Designing a nanobody against a Clostridium helix-turn-helix regulator

The target is a Clostridium helix-turn-helix transcriptional regulator, or possibly one domain of it: MVVRKNLKGIRLKKKMTQQNIADEIGLTRMGYSKIENCTRDPSYKISLKIKKVMEYKDDDLFDIYEKQEKIRDSITFKIR

The starting binder is a 120-residue nanobody: QVQLQESGGGLVQPGGSLRLSCTASESISKFFRMGWYRQISGKERELVARIWIDLGFTDYSDSVKGRFTITRDNTKNTVYLQMNSLKRGDTAVYYCNAGDVGRSGNRSIWGQGTQVTVSS

Co-folded model of the target and the binder:
Amino acid sequence: MVVRKNLKGIRLKKKMTQQNIADEIGLTRMGYSKIENCTRDPSYKISLKIKKVMEYKDDDLFDIYEKQEKIRDSITFKIR
Amino acid sequence: QVQLQESGGGLVQPGGSLRLSCTASESISKFFRMGWYRQISGKERELVARIWIDLGFTDYSDSVKGRFTITRDNTKNTVYLQMNSLKRGDTAVYYCNAGDVGRSGNRSIWGQGTQVTVSS
């Protein structure tokens, strides 16, 4: 299973549920879960909201890693 | 402020082993990620190994996979890098890094580095 390890790790350290973040950024819990588990990319607007909630400025927040190998992060940012 | 202290570097022959230690001045349970980077003379600092503290996932550069192992001991506030089958190309200054989650933004905390020299 692929997961955005920095995103999940920071969420857990902040003691936040997926629902907590989803409420803050205007998504359903499932919508946020798909981002965290790499089945969907965040839009640019959503990525900025997540960075604000996580208080995390580094571009590696959304990096994708497979269990045993690193996959190049292909986050596509869209401005609305 | 949190400080990181590396130890365990030194001179070793090719094929040998070393174990690096990185001890934090506070509990490592506060960090979301810790890791080892190295700087080979004349090159940019590069990832060696890292561990996500709560998740337990580890990540290694291709050049060290199968030879190096990162582990942690929460009771000693320490992260280790076991380096086996060392090669001359592993000669570098090795730095410990921790990713902290703070109110002023995420802070990357670095140790001062420890020299590893692989030479006959």

The site combines a lysine-rich helical stretch of the target, K5 to K14, with loop residues around Y56 and the strand residue Y65. The binder meets it through its three recognition loops, CDR1 to CDR3. Numbering is sequential along each chain.

All structures and shifts in binding here are computed, not measured. Each variant alters the best binder so far, called the parent, and is compared with it.

1. W52G + V101F. Binder W52, in CDR2, lies against target K5 and Y65 and hydrogen-bonds to N6; V101, in CDR3, touches target I10 and K13. After these changes, the binder is predicted to lose affinity. No reliable pose emerges, so lost ring contacts and crowding at 101 are only possible explanations.

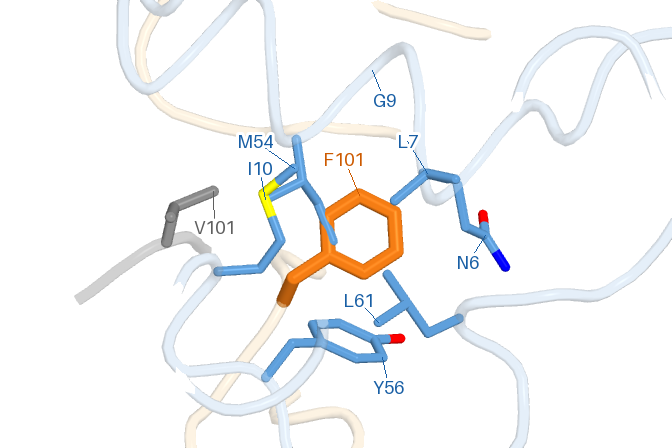
V101F overlaid on the parent's pose near target I10, M54 and Y56, with the old side chain gray, the new one orange and target residues blue. Dashes in these pictures mark polar contacts in a single prediction; the text goes by what most predictions agree on, which may be fewer bonds.

2. D54N + L55Y. In CDR2, D54 forms a salt bridge with target K13, and L55 rests on target K5 and K8. The short version: much worse predicted binding. The variant's placement is uncertain, and the lost charge cannot be separated from the added bulk.

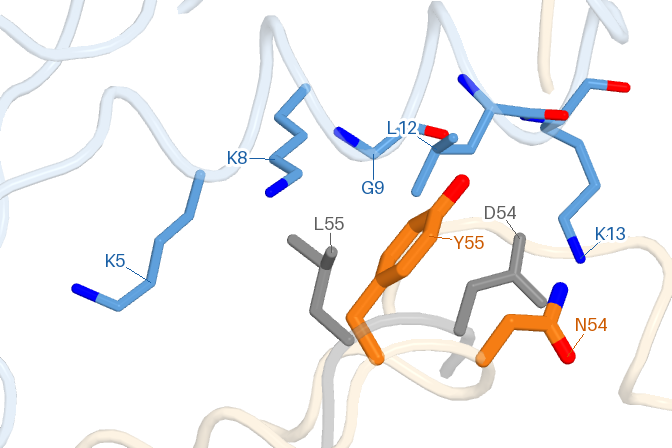
D54N + L55Y overlaid on the parent's pose, beside target K5, K8 and K13.

3. L55T + N106D. Binder L55 touches target K5 and K8, while N106, in CDR3, hydrogen-bonds to the target's E55 backbone and contacts Y56. In this variant, modelled recognition is poorer. There is no dependable structure, but threonine may cover the lysines' hydrocarbon stems less well, and aspartate may repel target E55.

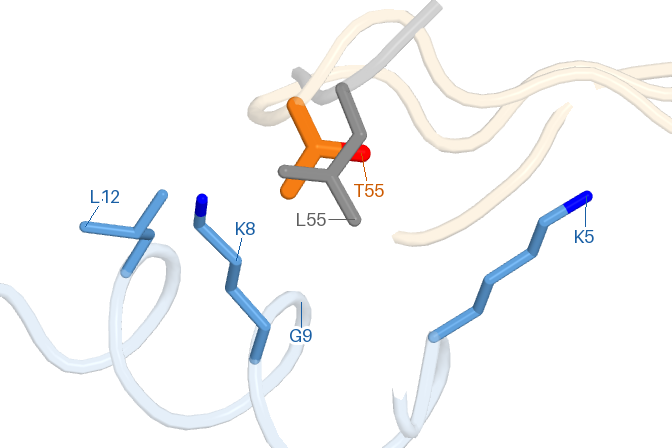
L55T beside target K5, K8, G9 and L12.

4. S29T + R33Q. In CDR1, S29 makes a backbone hydrogen bond with target K13; R33 hydrogen-bonds to target N6 and pairs with D60. The binder is expected to show a large loss in affinity. Its new contacts are unresolved, though neutral glutamine cannot keep a salt bridge, which may contribute.

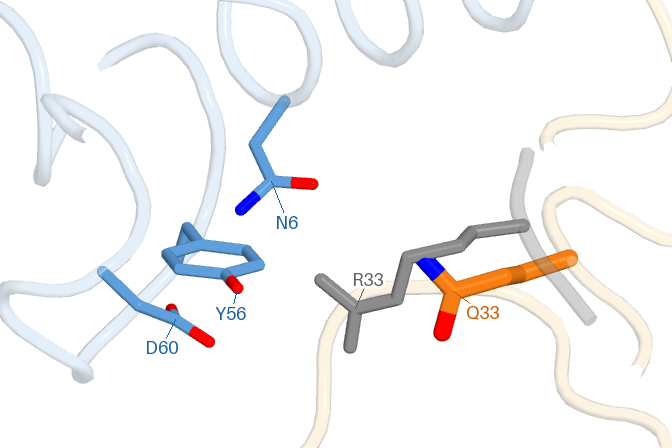
R33Q among target N6, Y56 and D60.

5. D54E + N106Y. This lengthens the acid paired with target K13 and replaces the asparagine beside target E55 and Y56 with an aromatic residue. In brief, the prediction is much weaker binding. No trustworthy pose shows why, though either larger side chain might fit poorly.

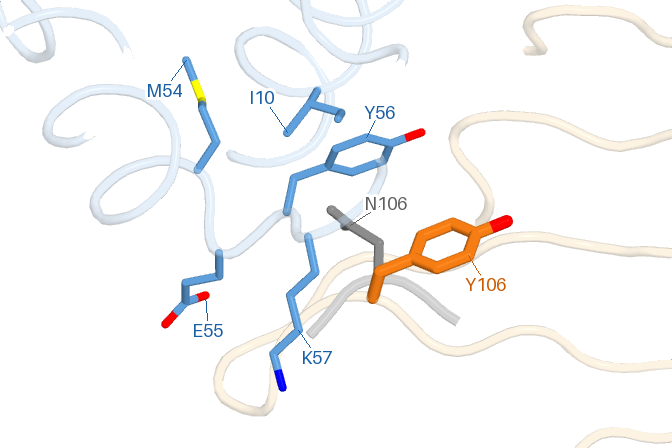
N106Y near target M54, E55 and Y56.

6. R33N + F57Y. Binder R33 engages target N6 and D60, and F57, in CDR2, lies against target V3, K5 and K67. Here, computed recognition is poorer. The geometry is uncertain, but a second setback on replacing R33 suggests that its charge and reach matter.

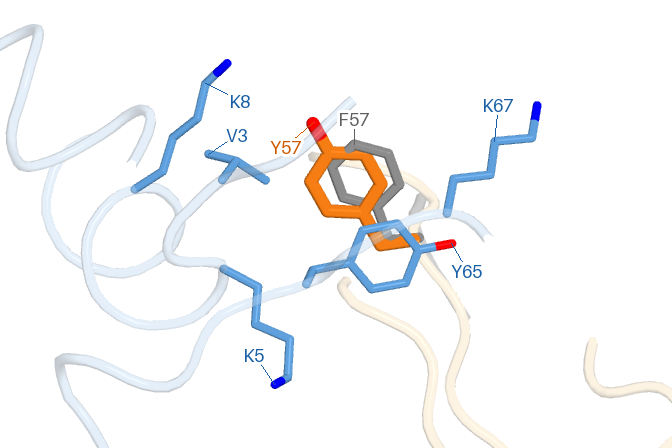
F57Y near target V3, K5 and K67.

7. F57E + D59L. Binder F57 contacts target V3, K5 and K67, while its CDR2 neighbor D59 only grazes target Y65. After these changes, the binder shows a large predicted gain in affinity and becomes the parent. E57 forms a salt bridge with target K5, L59 settles against target Y65, Q68 and E69, and binder D54 now also touches target L12. Either change could help: one complements a lysine, and the other swaps an acid near target E69 for a nonpolar surface.

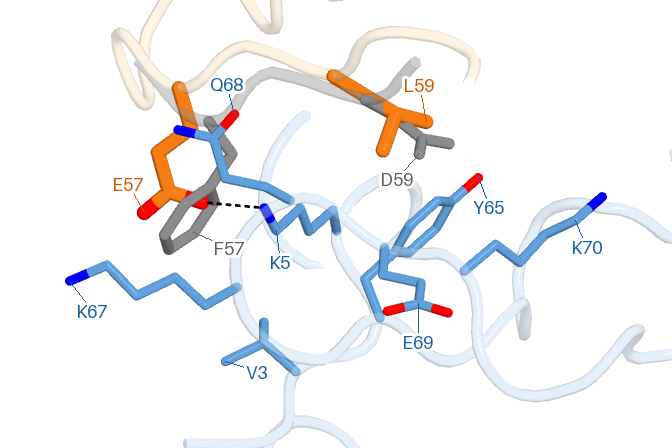
F57E + D59L with target K5, Y65, Q68 and E69.

8. F32M + G102L. In CDR1, F32 nestles among target N6, G9, I10 and Y56; G102, in CDR3, brushes target E55. The short version: binding is expected to be much worse. M32 keeps the helix contacts but misses target Y56, L102 meets target K13, and binder D54 leaves target L12. Losing the contact between aromatic rings is one plausible cost.

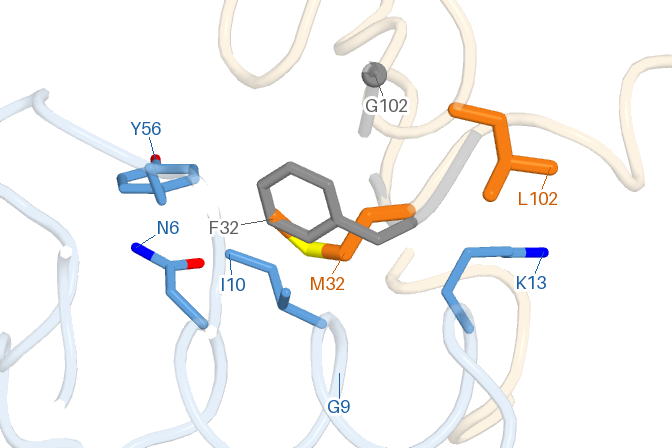
F32M + G102L with target I10, K13 and Y56.

9. F32L + R103S. Binder F32 spans the target helix and Y56, whereas R103, in CDR3, scarcely reaches target E55. In this variant, predicted recognition is poorer. L32 also misses target Y56, and S103 has no stable partner. Binder R33 loses its hydrogen bond to target N6, and D54 its contact with target L12. Being nonpolar seems insufficient at 32.

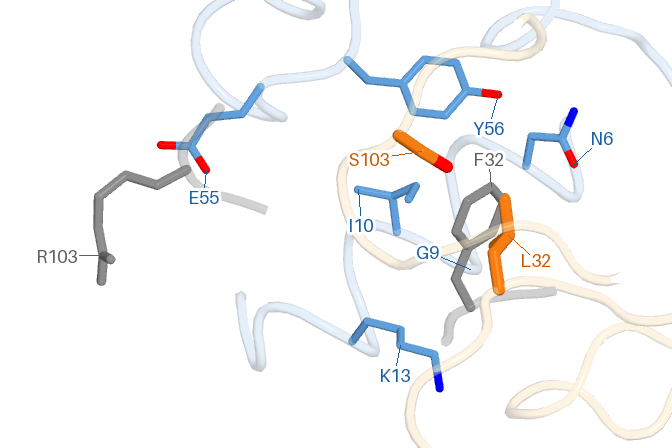
F32L + R103S with target N6, I10, E55 and Y56.

10. W52L + E57Q. Binder W52 contacts target K5, N6 and Y65, and E57 pairs with that same lysine. The binder is predicted to suffer a large loss in affinity. It cannot be placed reliably, but leucine lacks tryptophan's broad face and side-chain hydrogen-bond donor, and glutamine lacks a charge. Either could weaken the hold around target K5.

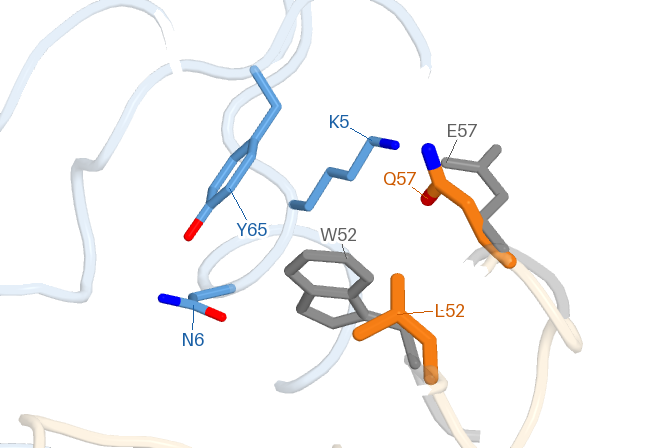
W52L + E57Q overlaid on the parent's pose, beside target K5, N6 and Y65.

11. R50N + I53T. In CDR2, R50 hydrogen-bonds to target Y65, and I53 lightly brushes target K13. In short, computed binding is much worse. The binder adopts a different pose, with N50 skimming target D23 and G26 and T53 making no lasting contact. The long arginine may help set the parent's orientation.

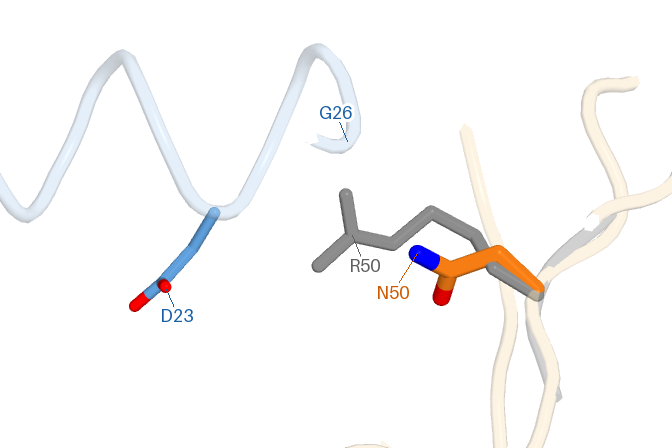
R50N near target D23 and G26, with the parent overlaid on the variant's pose.

12. D54Y + R103S. Binder D54 touches target L12 and forms a salt bridge with K13; R103 grazes target E55. Modelled recognition is much better, and this variant becomes the parent. Y54 lies against target L12 and K13, while S103 has no stable partner. Target K13 now pairs with binder D100 and trades backbone hydrogen bonds with binder S29 and F31 for one with K30. Target G9 touches binder L55 instead of F32. Tyrosine is the likelier contributor, covering nonpolar surface while another acid meets the lysine's charge, but it is not tested alone.

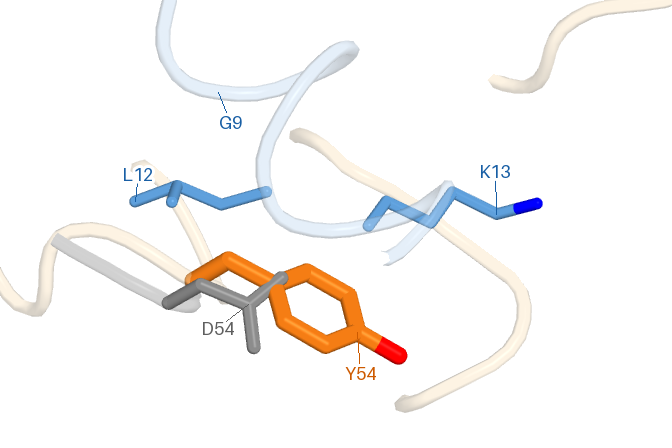
D54Y beside target G9, L12 and K13.

13. E57Y + L59F. Binder E57 pairs with target K5, and L59 rests on target Y65, Q68 and E69. After these changes, predicted affinity falls steeply. No clear pose is available; the missing salt bridge or a ring too bulky for 59 could be responsible.

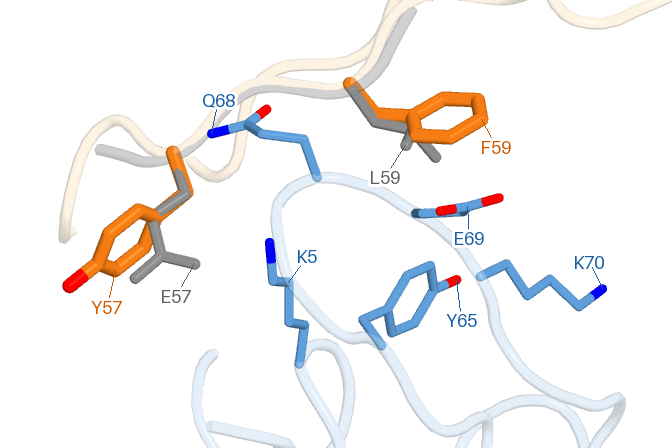
E57Y + L59F overlaid on the parent's pose, near target K5, Y65, Q68 and E69.

14. Y54R + L55M. Binder Y54 covers target L12 and K13, and L55 meets target K5, K8 and G9. The short version: far weaker predicted binding. The contacts are unresolved, but arginine brings positive charge to a lysine-rich helix, so repulsion is plausible.

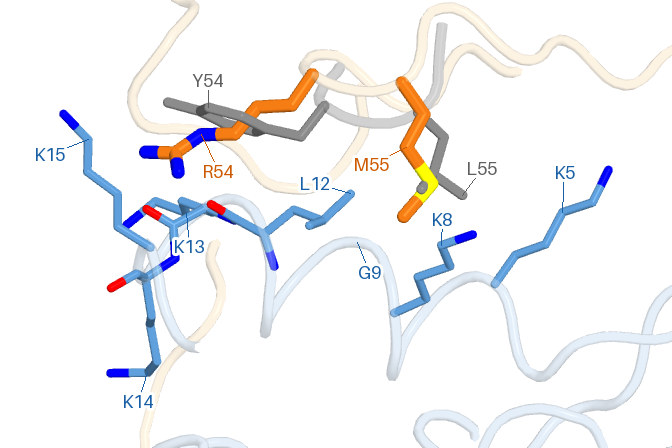
Y54R + L55M overlaid on the parent's pose, along target K5, K8, L12 and K13.

15. F32S + T58S. Binder F32 touches target N6, I10, K13 and Y56; T58, in CDR2, hydrogen-bonds to target Q68. In this variant, recognition is expected to be poorer. S32 retains only target I10, and S58 hardly reaches target Q68. Binder R33 shifts its hydrogen bond from target N6 to Y56, and D100 replaces V101 against target I10. These adjustments apparently cannot make up for the lost contacts.

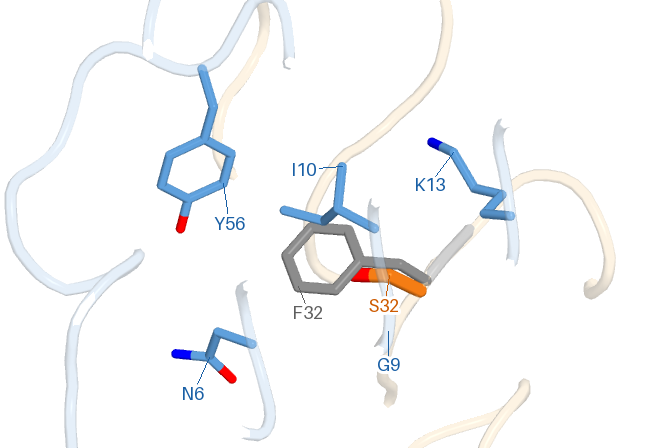
F32S among target N6, I10, K13 and Y56.

16. Y54D + E57D. This restores aspartate where Y54 covers target L12 and K13, and shortens the acid paired with target K5. The binder shows a predicted loss in affinity. Both aspartates form salt bridges, but target K13 leaves binder K30 and D100 for its earlier partners. Since S103 remains, the result supports a role for Y54, although the shorter reach at 57 may also count.

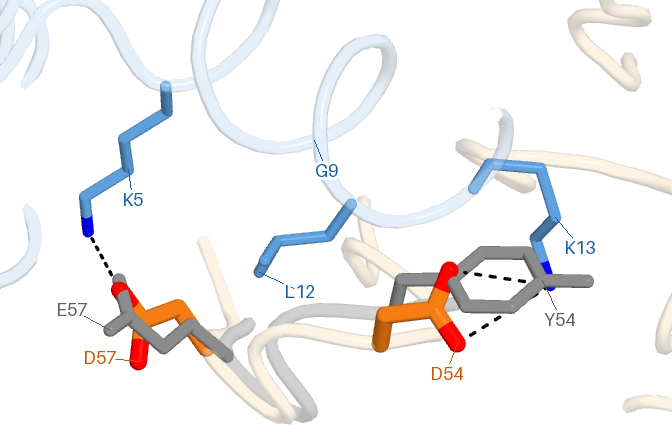
Y54D + E57D with target K5, L12 and K13.

The best design is variant 12, which carries D54Y + F57E + D59L + R103S and is predicted to bind far better than the start, with a confidently modelled interface: QVQLQESGGGLVQPGGSLRLSCTASESISKFFRMGWYRQISGKERELVARIWIYLGETLYSDSVKGRFTITRDNTKNTVYLQMNSLKRGDTAVYYCNAGDVGSSGNRSIWGQGTQVTVSS

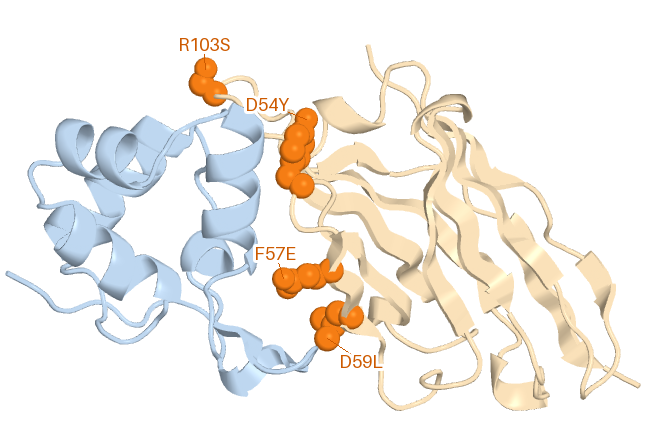
The final complex, with the target pale blue, the binder pale orange and the side chains that differ from the start as orange spheres.

Against this target, the predictions favor a binder that meets both the charged tips and the nonpolar stems of the helix's lysines. In CDR2, that means glutamate at 57 for target K5 and tyrosine at 54 over target L12 and K13, with D100 in CDR3 balancing K13. They also favor leucine at 59 against target Y65, Q68 and E69.

The modelled interface further rests on retained binder residues: aromatic F32 between target I10 and Y56, positively charged R33 for target D60, the long hydrogen-bond donor R50 for target Y65, the broad W52 ring at target K5, N6 and Y65, and nonpolar L55 along the helix.

The predictions discourage removing the rings at binder positions 32 and 52, shortening the arginines at 33 and 50, placing positive charge at 54, or dropping the acid at 57. Every variant pairs two changes, so each preference at a single position remains an inference.